# Editing a minibinder against an archaeal flavodoxin-like protein

The binder covered a loop-rich surface of an archaeal flavodoxin-like domain-containing protein, where a phenylalanine sat among lysines, an arginine and several tyrosines. All structures and binding effects described here were predicted by computation, not measured in a laboratory.

Target sequence: MKVLIVYYTKYGNTEKVANLIAEGITSVDEHEVTVKNVKKIQLKKEDSYDLLLIGSPNHFGRHVGSIKKFINKLPKSQLRVNAYAVFDTYITADFEKAVKKMEEQISEVLPELTKANPGLSIKVEGTGTSKGPIVKEDLPKCQKFGIKLVQG

Starting binder sequence: MPPPPPSYSPEQRAAWRIYMRMVERVERLRAAGDTEGLEEAEEESSAVMDAEEERGDGPPLPFFH

Folding the sequences together gives this model.
């Protein structure tokens, strides 16, 4: 399976989730995983993947602007994907809010694209600051999500 | 309202106050059960955060990941 993971991160927590998902994917069989920061990806140079994963921190119940822009560019790009899934990171009461908003936006701009799996929502430690770490209970969910995406 | 980190510059402190006001508004609306107001506040606050991201390298507000 050929997988592209695109994410935004400020303090590294969402990047760590992306890398743990990639570890899960590669732990099962020979799969090809590319992990890219959304600020560094060049859509004109991407061609095709079996699976696109998109990850964002949750800012006030939404995914971030750079991820919003990336999703809006997908219909006009040369990137071809068979399916997608999303993941977010959150603190306190915002479980799955950015996941749901990303899924909503993707359904609007790519209504034919299959959702491969329910999104992953990962809690980050921090009151008043969101520097992490990822809550210990949620760490194993990242690798398990990657394994589930390629099994079956 | 918790104080900003001591290392913040005056610009960072101003951004901290804006951010904390947005947090307080959202928490107040959530506690009141005002789902329509909460959705509106979240959308407006997210737009402020998007504009800050686009302008570049300013110090982080809380709850960045």
């Amino acid at each position: 399976m050929k997988v592209l993971i695109v994410y935004y991160t400020k303090y590294g927590n969402t990047e760590k989730v992306a890398n743990l998902i990639a570890e899960g994917i590669t732990s099962v069989d020979e799969h090809e995983v590319t992990v890219k920061n959304v600020k560094k990806i060049q859509l004109k140079k991407e061609d095709s993947y079996d699976l696109l994963l998109i990850g964002s921190p949750n800012h006030f119940g939404r995914h971030v602007g750079s991820i919003k822009k990336f999703i809006n560019k997908l219909p006009k790009s040369q990137l071809r994907v068979n399916a997608y899934a999303v993941f977010d990171t959150y603190i306190t009461a915002d479980f799955e809010k950015a996941v749901k908003k990303m899924e909503e936006q993707i359904s609007e701009v790519l209504p034919e694209l299959t959702k491969a799996n329910p999104g992953l929502s990962i809690k980050v430690e921090g009151t008043g600051t969101s520097k992490g770490p990822i809550v210990k209970e949620d760490l194993p969910k990242c690798q398990k999500f990657g394994i589930k995406l390629v099994q079956g | 309202m918790p104080p900003p980190p001591p290392s913040y510059s005056p610009e960072q402190r101003a951004a901290w106050r804006i951010y904390m006001r947005m947090v307080e508004r959202v928490e107040r609306l959530r506690a009141a059960g005002d789902t329509e107001g909460l959705e509106e506040a979240e959308e407006e606050s997210s737009a402020v955060m998007d504009a800050e991201e686009e302008r570049g390298d300013g110090p982080p507000l809380p709850f960045f990941h």

Two helices of the 65-residue binder enclosed the target's Phe60. Helix 2 also presented acidic side chains to the target's basic residues, while the C-terminal tail ran past target Tyr11 and Ile91. Each variant was made from, and compared with, the best design so far, called the template.

## Helix 2 and the tail

The first variant was R30M + E53K + P60W. Binder Arg30 had touched target Ala93, Pro60 had grazed target Lys10 and Tyr11, and Glu53 had formed a salt bridge with target Lys39 and hydrogen bonds with Gly65 and Ser66. The edits were predicted to weaken binding greatly. No reliable pose emerged, possibly because the new lysine put a positive charge beside the target's Lys39.

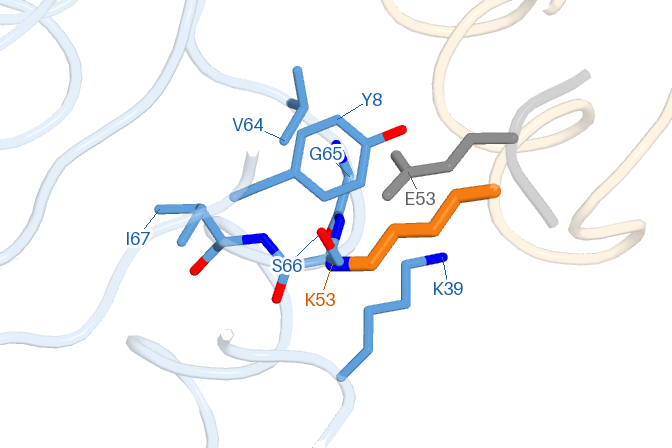
E53K laid onto the template's pose, with the old side chain gray, the new one orange and target residues, including Lys39, Gly65 and Ser66, blue. Each close-up shows one of several predicted models, with close polar atoms joined by dashes; only those that persist from model to model count as bonds in the text.

In E43R + S45R + P62V, the old residues had brushed target Arg62, rested against Phe60 and touched Gly128, respectively. This form was modelled to grip the target far less tightly, and it could not be placed with confidence. A long, charged arginine may have been a poor fit in the serine's place beside target Phe60.

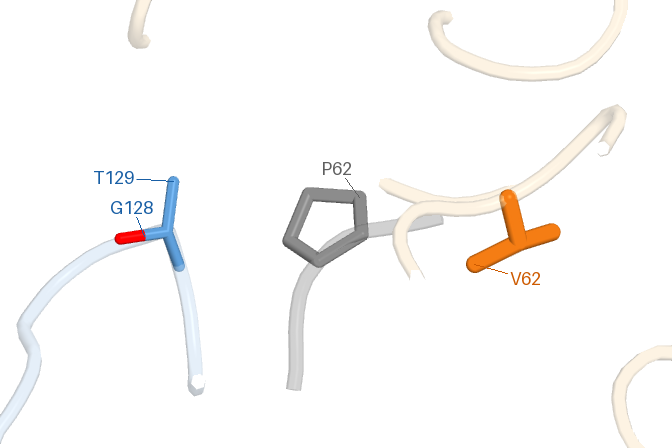
P62V laid onto the template's pose, near target Gly128 and Thr129.

W16K + P60W + F64Y changed the binder's Trp16, which had no steady contact, the loosely engaged Pro60, and Phe64, which had lain against target Lys10, Tyr11 and His59. On this prediction, binding would be about the same, so the template stayed. None of the new residues held a steady contact, but the binder's Pro62 backbone gained a hydrogen bond to target Tyr11. The phenylalanine's contacts therefore looked replaceable.

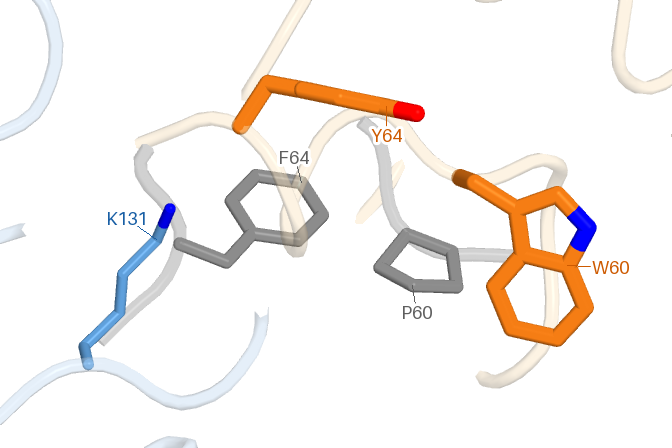
F64Y and P60W near target Lys131, with the old binder laid onto the new pose.

E53D + P60A + F64M shortened the glutamate that reached target Lys39 and replaced two tail residues near target Tyr11. Per the model, this probably impaired recognition. Binder Asp53 turned to target Tyr8 and Lys10, Ala60 met target Tyr11, and Met64 only skimmed target Ile91. The shorter acid plausibly could not reach the target's Gly65 and Ser66.

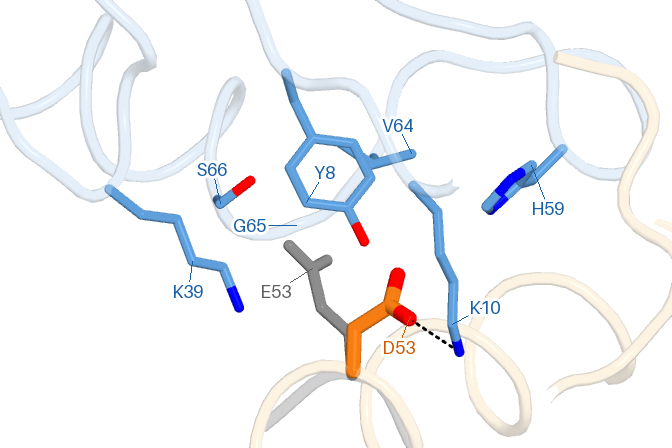
E53D among target Tyr8, Lys10, Lys39, Gly65 and Ser66.

S45M + E53L + E54N replaced the serine beside target Phe60 and the glutamates paired with target Lys39 and Lys69. The combination sharply weakened predicted binding and gave no dependable pose. Removing two acids from a basic patch was a likely cause, although crowding by the methionine could have contributed.

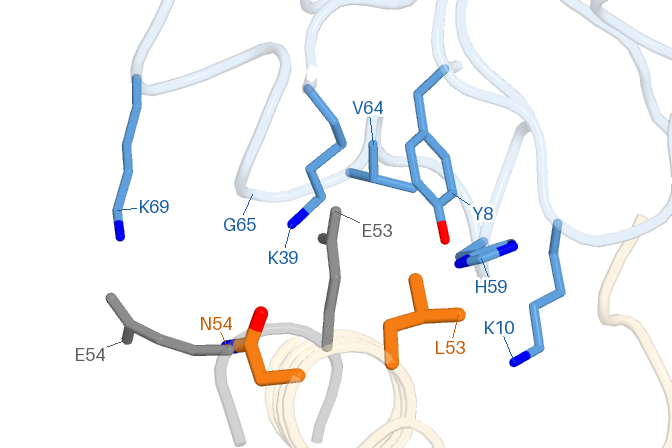
E53L and E54N with target Lys39, Gly65 and Lys69.

## The helices around target Phe60, and the tail's tip

In W16N + M22V + V26M, the tryptophan had made no lasting contact, while binder Met22 and Val26 had both pressed against target Phe60. This form was predicted to hold the target much less tightly. Its placement was uncertain, but exchanging long and branched side chains may have distorted the pocket around the ring.

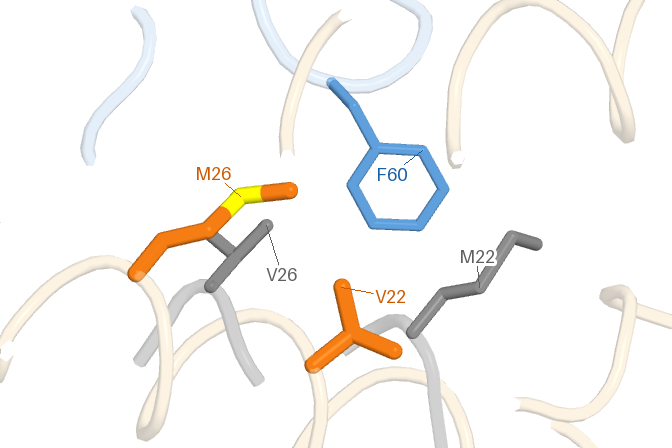
M22V and V26M beside target Phe60.

E43R + G58L + H65N altered the glutamate grazing target Arg62, a glycine without steady contacts, and the terminal histidine. That histidine had made backbone hydrogen bonds to target Thr9 and Tyr11 and touched Pro57 and Thr89 through Ile91. On this prediction, the edits would make binding stronger, and the variant became the template.

Binder Asn65 hydrogen-bonded to the backbone of target Thr89, and the binder's Leu58 backbone bonded to target Lys10. Binder Arg43 lay against target Arg62 despite their like charges. A better-seated tail may explain the gain, though no edit was tested alone.

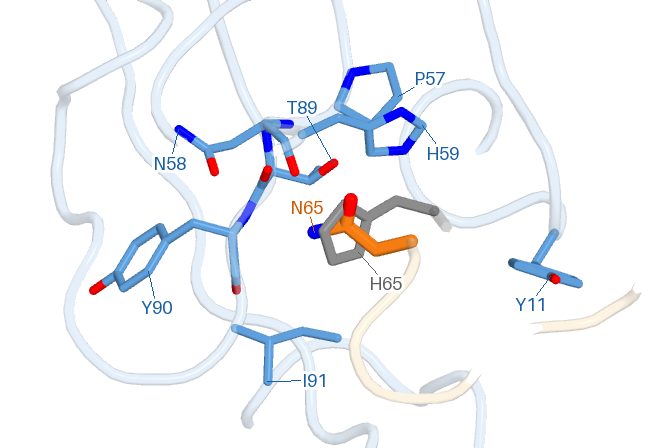
H65N with target Tyr11, Pro57, Thr89 and Ile91.

Y19H + E53D + F64P replaced a tyrosine on target Phe60, the glutamate bridging to target Lys39, and the phenylalanine against target Tyr11 and His59. The model suggested that recognition was probably impaired. Binder His19 kept the ring contact and added a hydrogen bond to target Gly128, while the proline made only glancing contacts. Binder Asp53 again switched to target Tyr8 and Lys10, reinforcing the suspicion that glutamate's length mattered.

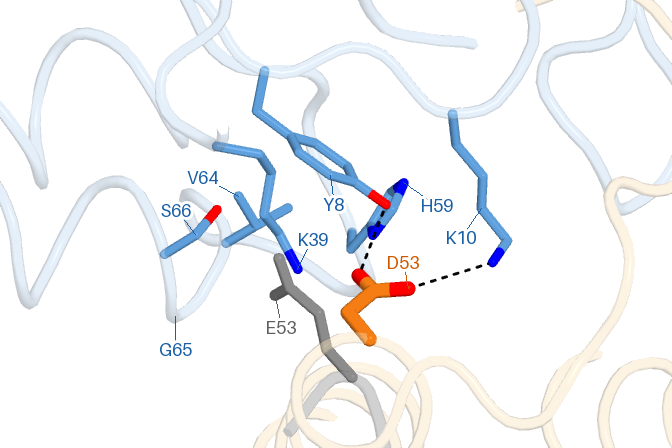
E53D with target Tyr8, Lys10, Lys39 and Ser66.

Y19H + F63Y + F64A revisited the same tyrosine and phenylalanine, along with binder Phe63, which had scarcely reached target Ile91. These edits improved predicted binding and were carried forward in the template. Binder His19 stayed on target Phe60, Tyr63 formed a backbone-to-backbone hydrogen bond with target Gly128, and Ala64 touched target Tyr11. The small alanine perhaps let the tail's backbone settle, but the credit belonged to the set.

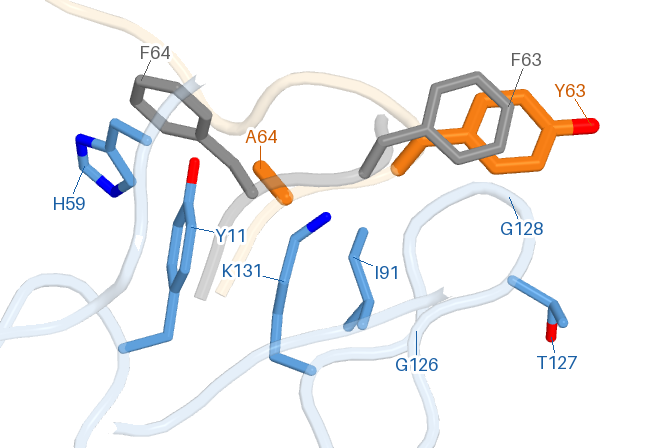
F64A and F63Y near target Tyr11, His59, Ile91 and Gly128.

In V23Y + S46I + D50H, the valine had contacted target Phe60, the serine had hydrogen-bonded to target Lys68, and the aspartate had engaged both that lysine and target Gly65. This form was expected to grip far less tightly. No trustworthy pose was found, but lost polar partners and extra bulk beside the target's ring were both plausible causes.

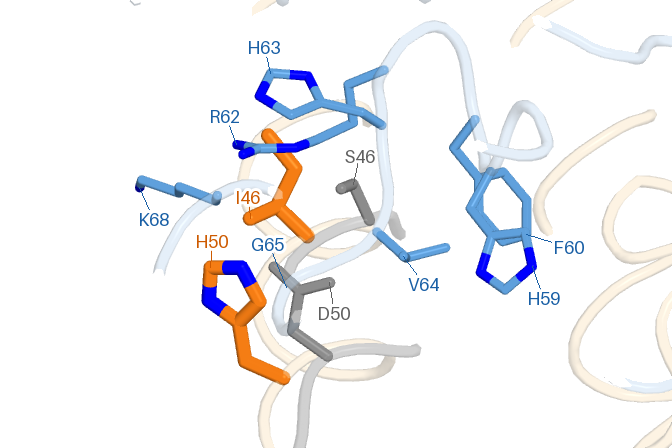
D50H and S46I with target Arg62, Gly65 and Lys68.

H19L + M22V + A64F changed two residues lining the pocket for target Phe60 and the alanine against target Tyr11. On this prediction, binding would be much weaker. Binder Leu19 hardly reached the ring, although Val22 still did, and the restored Phe64 moved onto target His59 and Phe60. A looser pocket and a displaced tail may have shared the blame.

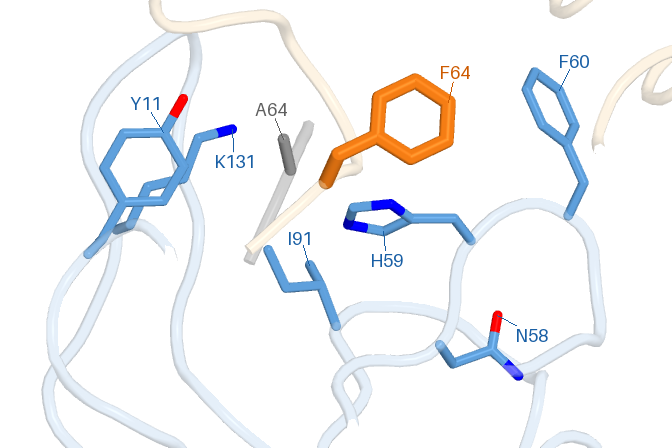
A64F among target Tyr11, His59, Phe60 and Lys131.

## The tail's base and the pocket's rim

I18Y + R55A + P60D replaced two helix residues without stable target contacts and the proline brushing target Tyr11. Per the model, recognition probably suffered. Binder Asp60 hydrogen-bonded to that tyrosine and binder Asp57 paired with target Lys10. However, binder His19 left target Phe60 and Tyr63 lost its bond to target Gly128, losses that apparently outweighed the gains.

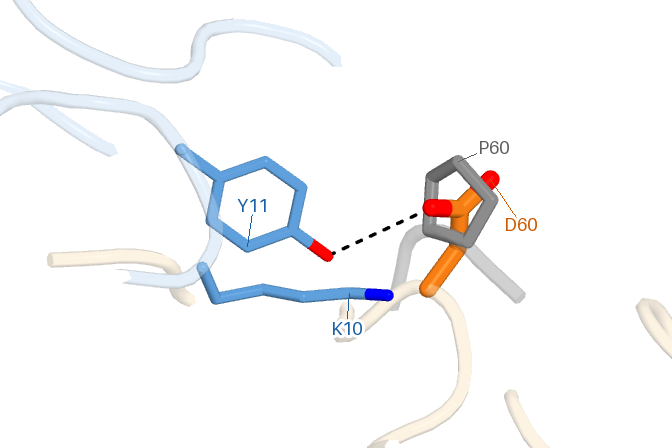
P60D beside target Lys10 and Tyr11.

In V26I + E42K + Y63T, the valine and glutamate had both touched target Phe60, with the glutamate also bridging to target Lys97 near Asp94. The tyrosine had bonded to target Gly128. The edits greatly weakened computed binding. Both new helix residues kept the ring contact, and binder Lys42 paired with target Asp94, but binder Arg30 lost that same partner and Thr63 lacked the backbone bond. The charge reversal seemingly bought one salt bridge at the expense of others.

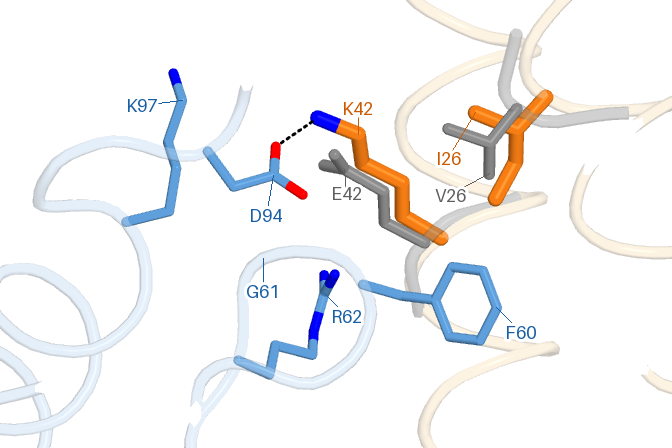
E42K and V26I with target Phe60, Asp94 and Lys97.

M22F + E42Y + P59W put aromatics in place of two residues touching target Phe60 and a proline grazing target Lys10 and Tyr11. This form was modelled to hold the target far more loosely. Binder Phe22 and Tyr42 still met the ring, the tyrosine hydrogen-bonded to target Asp94 and Lys97, and the Trp59 backbone bonded to target Tyr11. The salt bridge to target Lys97 and the bond to Gly128 disappeared, but the contacts did not readily explain so large a drop.

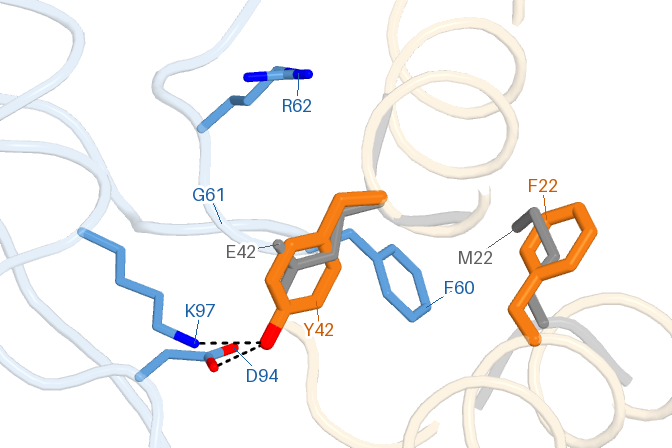
E42Y and M22F with target Phe60, Gly61, Asp94 and Lys97.

S45G + P60D + A64P changed the serine against target Phe60 and two tail residues beside target Tyr11. On this prediction, the edits would make binding weaker. Binder Gly45 only skimmed the ring, Asp60 paired with target Lys131, and Pro64 shifted to target His59 and Phe60. Binder Leu61 lost its backbone bond to that lysine. Glycine may have loosened the helix and pocket while proline constrained the tail.

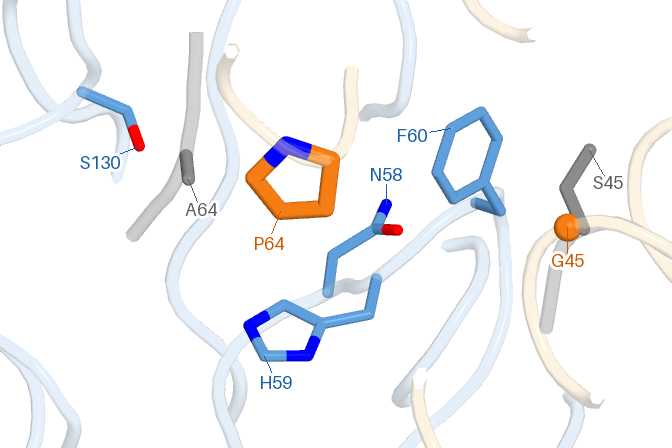
A64P and S45G near target His59 and Phe60, with the old binder laid onto the new pose.

In H19D + L58F + L61F, the histidine had rested on target Phe60, binder Leu58 had brushed target Lys10, and the Leu61 backbone had bonded to target Tyr11 and Lys131. Per the model, recognition was probably severely impaired. Binder Phe58 and Phe61 found target Lys10 and Phe60, respectively, but the aspartate made little contact, and backbone bonds to target Lys131 and Gly128 vanished. A short, charged side chain likely suited the greasy pocket poorly.

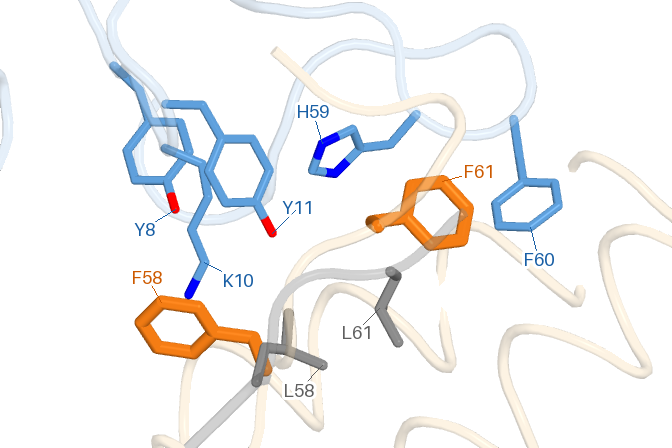
L61F and L58F with target Lys10, Tyr11 and Phe60.

## The whole interface

The best design combined E43R + G58L + H65N with Y19H + F63Y + F64A. Its interface was modelled confidently, and its predicted binding was far better than the starting binder's.

Final binder sequence: MPPPPPSYSPEQRAAWRIHMRMVERVERLRAAGDTEGLEEAERESSAVMDAEEERGDLPPLPYAN

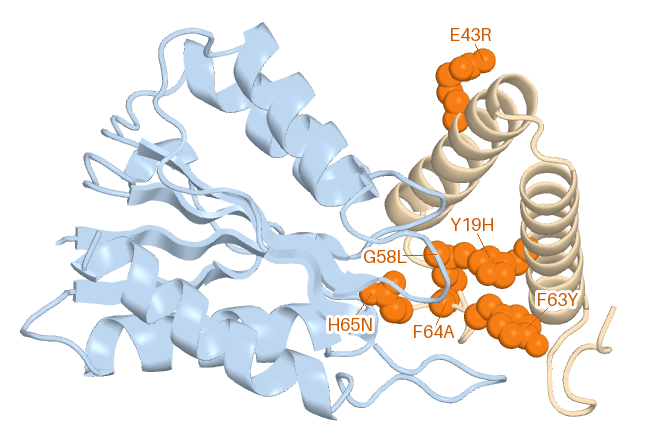
The final complex, with the target pale blue, the binder pale orange and side chains that differ from the start as orange spheres.

Because edits always came in groups, preferences at single positions remained inferences. The predictions favored a snug pocket for target Phe60, built from binder His19, Met22, Val23, Val26, Ser45 and Met49. Around it, they favored acids at binder positions 39, 42, 50, 53 and 54 facing the target's basic residues, with full-length glutamate at 53 and a small hydrogen-bonding serine at 46. In the tail, they favored backbone hydrogen bonds from Leu61 and Tyr63, a small Ala64 and a polar Asn65. They argued against reshaping the pocket with bulkier or much shorter side chains, removing the salt-bridging acids, and adding tail contacts at the cost of those backbone bonds.